Designing a minibinder against a bacterial HNH nuclease domain-containing protein

This site on a bacterial HNH nuclease domain-containing protein poses a mixed chemical problem. A strand offers backbone hydrogen bonds amid valine and isoleucine side chains, while charged residues and a proline-rich loop lie nearby. A binder has to cover the greasy surface without leaving buried polar groups unpaired.

Target sequence: MAHENLSKGQQKVPEADTFFINSDATSNNEFSFHNEWLVRGVAVTSGGPEFLEKIKRPRRGDTLLLWVNKIGIVAAGTVLDDAPVIVYRGGGVVSPNESEEYHRMVRWYADLRSTPVSSAEVVVFHGTNPRQAFGALNKGKEAILALIASRVEQNDIHDLLSRGKGRSTEIEILCQARRGQGRYRDELPALWDRKCAVTGCDLEPVLRASHALSWQGATDQQRLDPHNGLPLIATLDALFDRGLISFADDGAMLCSPSLLGRHRELIGLPAPLRIVLREEQKYYLRMHRQRFAFCSPPQD

Starting minibinder, 78 residues: DRFDRILFEDGDNYLYVRFRGYYYRAPKRDVSNDPLDVLQYIYQYLRHYYASLGDPRIIRDLEEWYRRLYRELRRRRR

Modelled complex:
Amino acid sequence: MAHENLSKGQQKVPEADTFFINSDATSNNEFSFHNEWLVRGVAVTSGGPEFLEKIKRPRRGDTLLLWVNKIGIVAAGTVLDDAPVIVYRGGGVVSPNESEEYHRMVRWYADLRSTPVSSAEVVVFHGTNPRQAFGALNKGKEAILALIASRVEQNDIHDLLSRGKGRSTEIEILCQARRGQGRYRDELPALWDRKCAVTGCDLEPVLRASHALSWQGATDQQRLDPHNGLPLIATLDALFDRGLISFADDGAMLCSPSLLGRHRELIGLPAPLRIVLREEQKYYLRMHRQRFAFCSPPQD
Amino acid sequence: DRFDRILFEDGDNYLYVRFRGYYYRAPKRDVSNDPLDVLQYIYQYLRHYYASLGDPRIIRDLEEWYRRLYRELRRRRR
């Protein structure tokens, strides 16, 4: 425990990296697989070992920006796995007809198809127009991510106004949700006596609280619900937020098969929740388990 | 094909599995040296990929497929 705190609290903690990935069938194509990628929650490269090595670069928790030629960024997502799955005979659904495809699981949390961040907007901050199947986004990263976040907020407000057709009650709910984010940060820890839900650590600067049901999948009330998350020390929060751990209804910790046995031993996993879960908390943790595809080994 | 099963396991190469006519693999080195962990990893991917399609028959078939292959891999480890 102490080694993990010191490592996280004293050195440059690795930030999530950002990559663009192109879903177009060909460089001149009028067809792109981005719709199928969004439906199936994947990002795909193909065409041999070079492209396998490229799509291996994103880590769990990194950001992918879905690029469509001559349009720009049509989606942003979080990588959910640690390594590609190699698929044979998948052609024509999520990539061209090729013998091997390299898939990553992605949570596409921002759908910008109707309001893309255009190629021109990307060039303003990045300096060039991305043309390759896959690449890192370093120049202009913060500005482009901020523009995406602003576009998502605009879409949320526009959707609310369109549904309500000017009804002030729904607009007030959205405004109160944004103001109520502070109350979520106060009330969630109180459910756990202001301590880590697993270790009991009460050192506030190292505690985090990621939503169990993510912002993108939650209603406004769920986003503010103090049952929608766990206070965790930074190491455990990073594992939970990236889907490397979750929790069963009885409080037992579930570990992803991607979390190797030696890493579990070094971190001190598994370790159960300290307090019996309320039904409201179980609901959100079930959603977390489903989103990150947690499952138990089959019974004999 | 009607017989989804493990095609082969070979040292530090790939665990190959087949589901609904497609072949899936992940290198042991990138996931785990335990083929049960690799199988669970591929199952996690398949559940993710097919869950969004909204066909409970596919998910039921996937659960049966996973149970069969898990038992087969356990048997081979003996």

At the start, the binder's third strand pairs with target Ile86 and Tyr88, its first helix lies across target Val85 and Met105, and its second helix meets target Pro297 and Pro298. All structures and outcomes here are computed predictions, with nothing measured in a laboratory.

1. The first variant is D30W/H48L. Binder Asp30, in a loop, forms a salt bridge with target Lys56, while His48, on the first helix, hydrogen-bonds to the backbone of target Gly41 and touches Met105. This variant is a far poorer predicted binder than the start and is dropped. Trp30 lies against target Lys56 and Ala83, and Leu48 keeps only the Met105 contact. Losing both polar interactions probably costs more than the added hydrophobic surface repays.

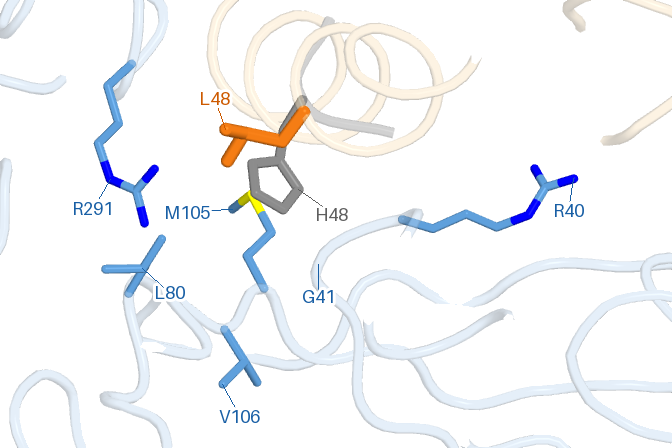
H48L is shown near target Gly41 and Met105, with the old side chain gray, the new one orange and target residues blue. Each close-up shows one of several predicted models, with close polar atoms joined by dashes; some don't hold up in repeat predictions, and the text doesn't count them.

2. Y22R/Y24V changes the binder's third strand, where Tyr22 touches target Arg89 and Gly90, and Tyr24 covers target Val85 and Val87. The pair is predicted to impair binding severely, so the starting design stays. The variant cannot be placed reliably on the target, which leaves the loss of aromatic packing as only a tentative explanation.

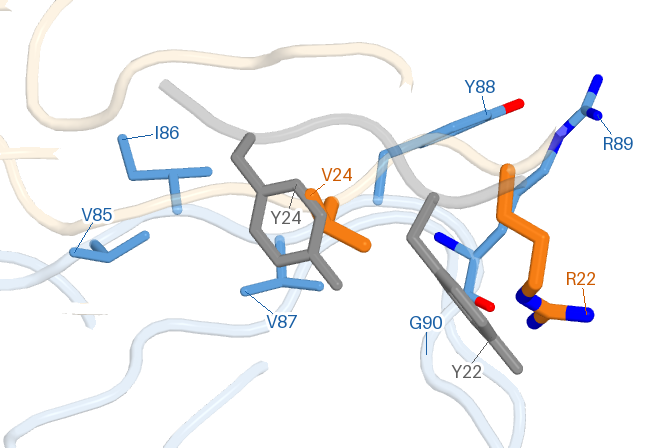
Y22R/Y24V is laid onto the earlier design's pose, beside target Val85 through Gly90.

3. D30E/Q40I lengthens the binder's partner for target Lys56 and replaces first-helix Gln40, which hydrogen-bonds to the backbone of target Cys295. Expected affinity is about unchanged, and neither edit is kept. Glu30 preserves the salt bridge and reaches target Ala83, while Ile40 finds no lasting contact. Binder Pro27 now touches target Lys56 and Pro84, perhaps offsetting the lost hydrogen bond.

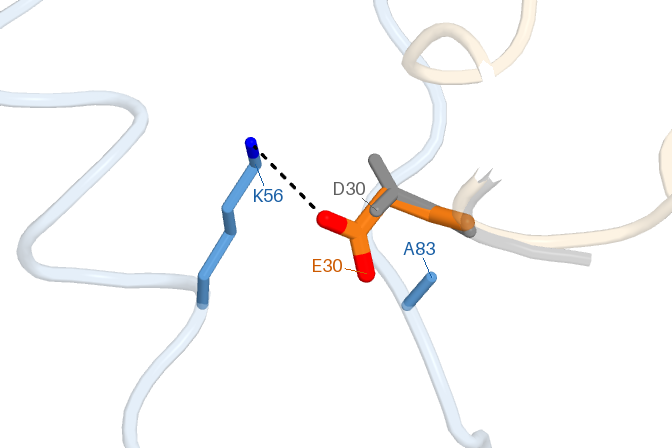
D30E is shown with target Lys56 and Ala83.

4. In Y23N/P27L, both edits fall on the third strand. Binder Tyr23 rests against target Tyr88 and pairs with its backbone, whereas Pro27 has no stable contact. The variant is a better predicted binder and becomes the best design so far. The pose shifts, Asn23 keeps both interactions with Tyr88, and Leu27 reaches target Ile86. New hydrophobic contact or removing a proline from the strand may help, though neither edit is tested alone.

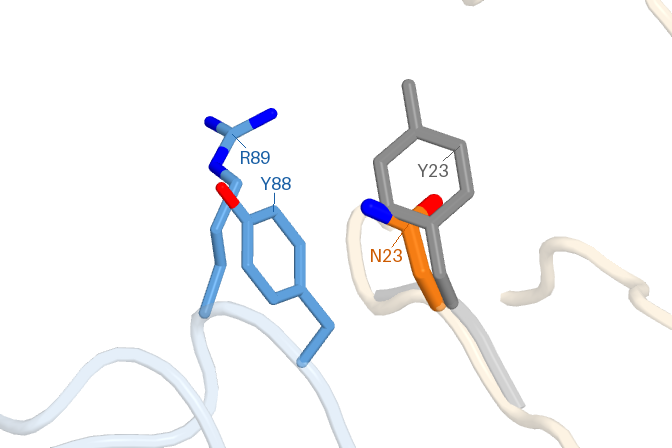
Y23N is shown beside target Tyr88 and Arg89.

5. Y22F/H48V removes the hydroxyl from binder Tyr22, beside target Arg89 and Gly90, and replaces the histidine bonded to target Gly41. This is expected to reduce affinity, and the edits are discarded. In a shifted pose, Phe22 adds target Gly91, and Val48 touches target Gly41 and Met105 without the hydrogen bond. Contacts appear elsewhere, but binder Leu27 leaves target Ile86. As in the first variant, the missing histidine bond is a plausible cause.

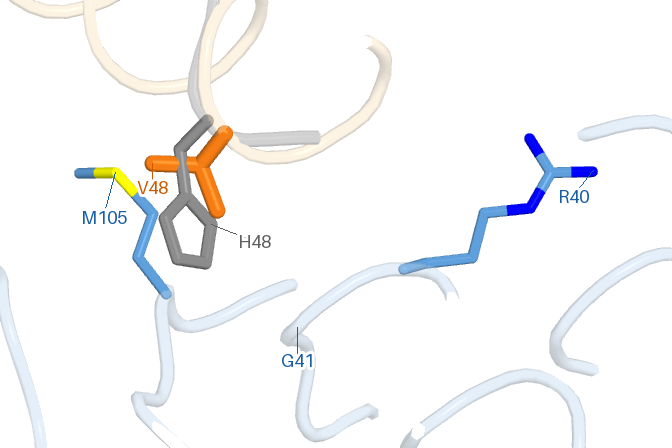
H48V is shown near target Arg40, Gly41 and Met105, with the old binder laid onto the new pose.

6. Q44E/S52F alters the first helix, where Gln44 grazes target Met105 and Ser52 hydrogen-bonds to the backbone of target Val39. The result is a poorer predicted binder and is set aside. Glu44 still only brushes Met105, Phe52 meets Val39 without a hydrogen bond, and binder Asn23 loses its packing against target Tyr88. The lost bond or an unpaired charge at the interface could be responsible.

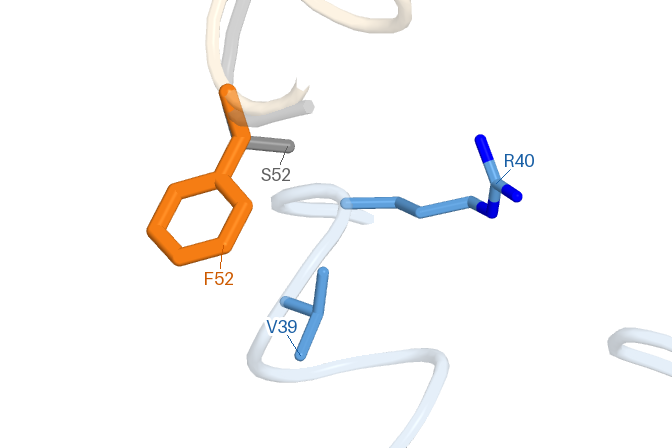
S52F is shown with target Val39 and Arg40.

7. G11N/Y41F changes first-strand Gly11, which has no persistent target contact, and first-helix Tyr41, which touches target Ala83 and Val85 and hydrogen-bonds to the backbone of Asp82 and Ala83. Together the edits are predicted to improve binding, and both join the best design so far. Phe41 sits against target Ala83, Pro84 and Val85, binder Asp30 gains packing against target Lys56, and Asn11 remains uninvolved. Without its hydroxyl, the ring may settle better on this nonpolar patch, although an indirect effect of Asn11 is possible.

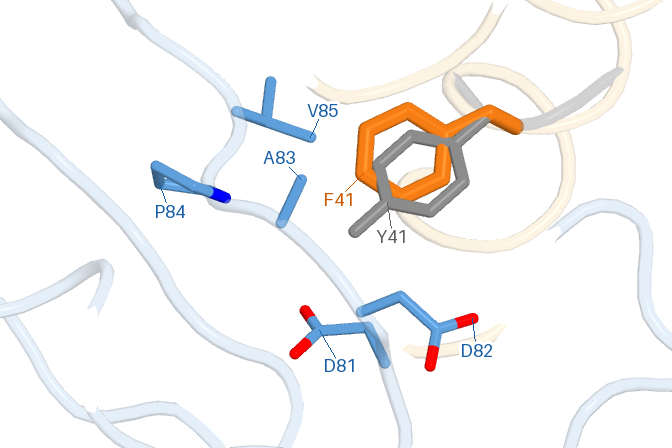
Y41F is shown beside target Asp81 through Val85, with the old binder laid onto the new pose.

8. D37V/I58L edits one residue in each binder helix, neither in regular contact with the target. Predicted binding holds level, and the edits are not adopted. Val37 and Leu58 do not engage the target either, which probably explains the result.

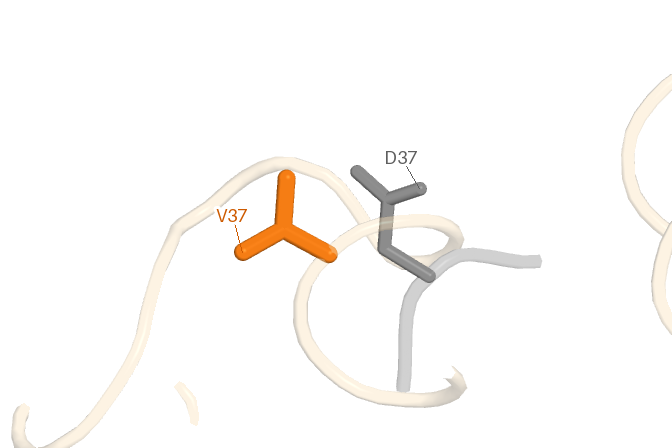
D37V is shown with no target residue close enough to draw.

9. Y22R/Y24V returns on the best design so far, where binder Tyr22 touches target Arg89 and Tyr24 covers target Val85 and Val87. This time expected affinity hardly moves, and the tyrosines stay. Arg22 takes over the Val87 contact while Val24 holds Val85. The edits adopted since the second variant apparently make the interface less dependent on these rings.

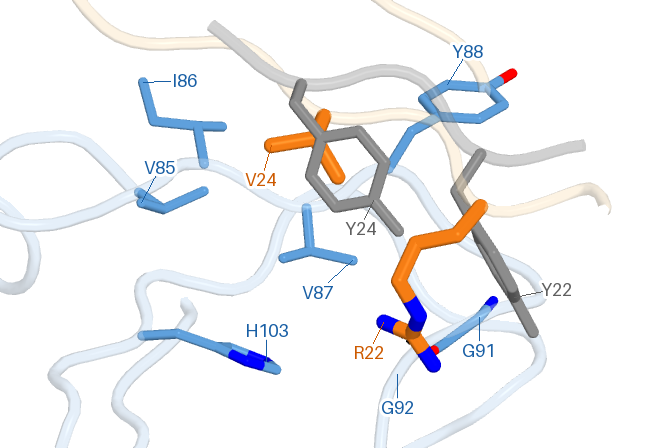
Y22R/Y24V is shown with target residues including Val85, Val87 and His103.

10. Y22R/Q44N combines the same replacement beside target Arg89 with a shortening of binder Gln44, which now touches target Cys295. The variant is a comparable predicted binder and is not kept. Arg22 hydrogen-bonds to the backbone of target Gly90, and Asn44 only skims target Met105. A small gain may balance a small loss.

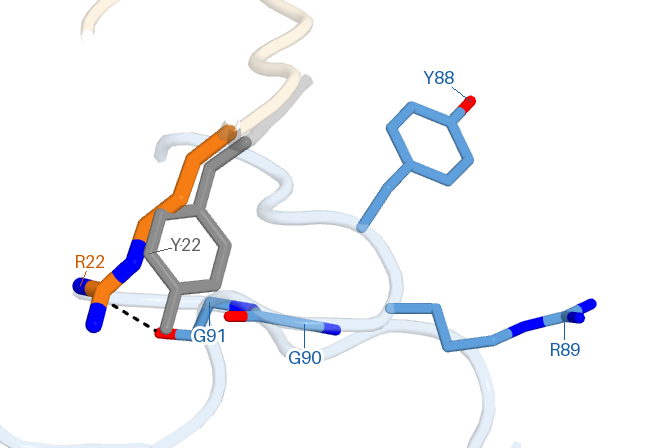
Y22R is shown near target Tyr88, Arg89, Gly90 and Gly91.

11. Y16I/N23I replaces second-strand Tyr16, which lacks a steady target partner, and binder Asn23, whose backbone pairs with target Tyr88. No clear change in binding is predicted, so the best design so far stands. Ile16 stays out of the interface, while Ile23 retains the pairing and adds packing against Tyr88. Elsewhere, some packing against target Lys56 and Val87 is lost. Position 23 seems to work mainly through its backbone.

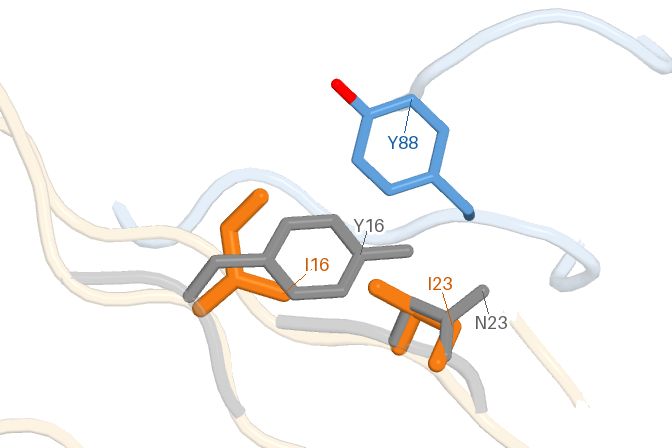
Y16I/N23I is shown with target Tyr88.

12. A26V/L27E edits third-strand neighbors: Ala26 lightly touches target Pro84, and Leu27 rests on target Ile86. Expected affinity is similar, and neither edit goes forward. Val26 meets target Val85 and Glu27 forms a salt bridge with target Lys56, while the binder's first helix gains contact with target Asp81 but loses Pro84 and Val87. The new interactions may compensate for the leucine's lost contact.

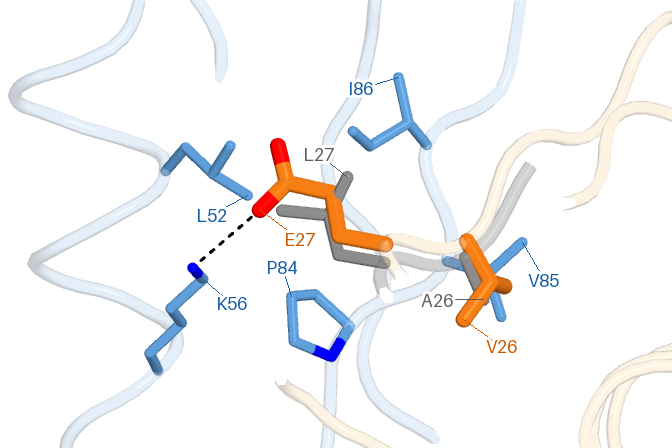
A26V/L27E is shown with target residues including Lys56, Val85 and Ile86.

13. R25H/S52Y replaces third-strand Arg25, which pairs with target Ile86 and forms a salt bridge with Glu100, and the serine bonded to target Val39. Predicted binding is essentially unaltered, and the edits are left behind. His25 keeps the Ile86 interactions without the salt bridge. Tyr52 touches target Val39 and hydrogen-bonds to Arg40, which may make up for the losses in a way phenylalanine could not.

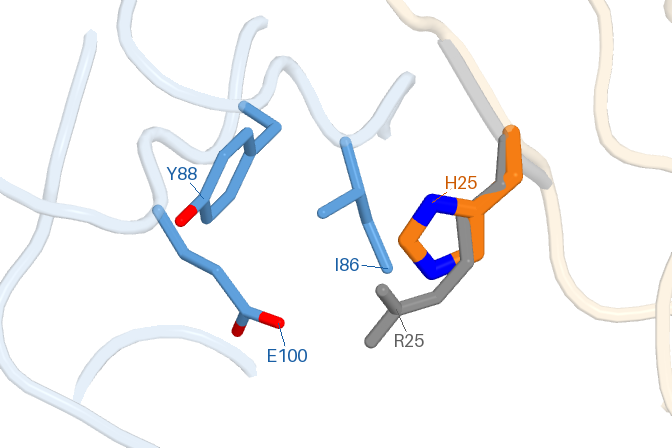
R25H is shown with target Ile86, Tyr88 and Glu100.

14. Y24W/Y45F enlarges the binder ring over target Val85 and Val87 and edits first-helix Tyr45, which touches those valines and target Met105 and hydrogen-bonds to His103. The variant is neither a better nor a poorer predicted binder and is not retained. Trp24 covers the same valines, while Phe45 contacts target Val42, Val85 and His103 without the hydrogen bond. With new packing elsewhere against target Val87 and Val93, aromatic coverage appears sufficient here.

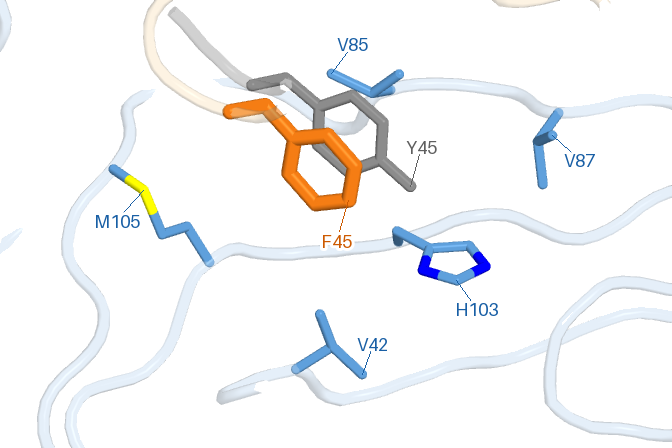
Y45F is shown among target Val42, Val85, Val87, His103 and Met105.

The overall best design is the seventh variant, which carries G11N/Y23N/P27L/Y41F. It is a far better predicted binder than the start, with a confidently modelled interface.

Final sequence: DRFDRILFEDNDNYLYVRFRGYNYRALKRDVSNDPLDVLQFIYQYLRHYYASLGDPRIIRDLEEWYRRLYRELRRRRR

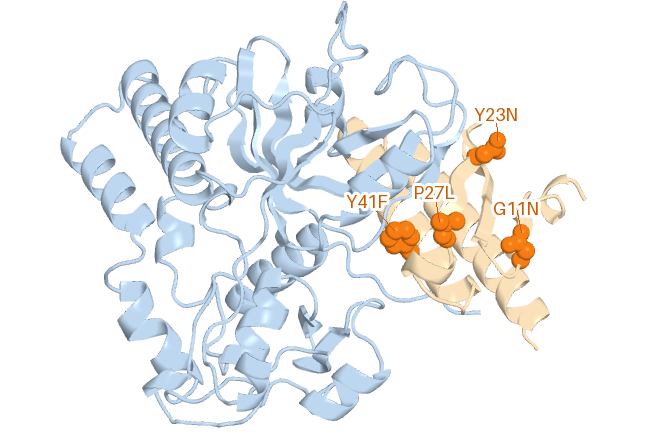
The final complex is shown with the target pale blue, the binder pale orange and side chains that differ from the start as orange spheres.

The predictions favor a binder that pairs its backbone at positions 23 and 25 with target Tyr88 and Ile86, with considerable freedom in those side chains. They favor aromatic rings at binder positions 41 and 45 over the nonpolar surface around target Val85, with phenylalanine at 41. Binder position 27 accepts leucine against target Ile86 or, alongside Val26, glutamate facing target Lys56. Binder Tyr66 and Tyr70 cover the target's proline-rich loop, but no variant tests them.

Around this core, the predictions favor keeping polar partners: histidine at binder position 48 for the backbone of target Gly41, an acid at 30 for target Lys56, a hydroxyl-bearing residue at 52 and a neutral amide at 44. Hydrophobic replacements at 30 and 48, phenylalanine at 52 and glutamate at 44 are best avoided, though each warning rests on paired edits. Removing both tyrosines at 22 and 24 is predicted to be very costly in the starting design and tolerated in the improved one, so an edit has to be judged in the design that carries it.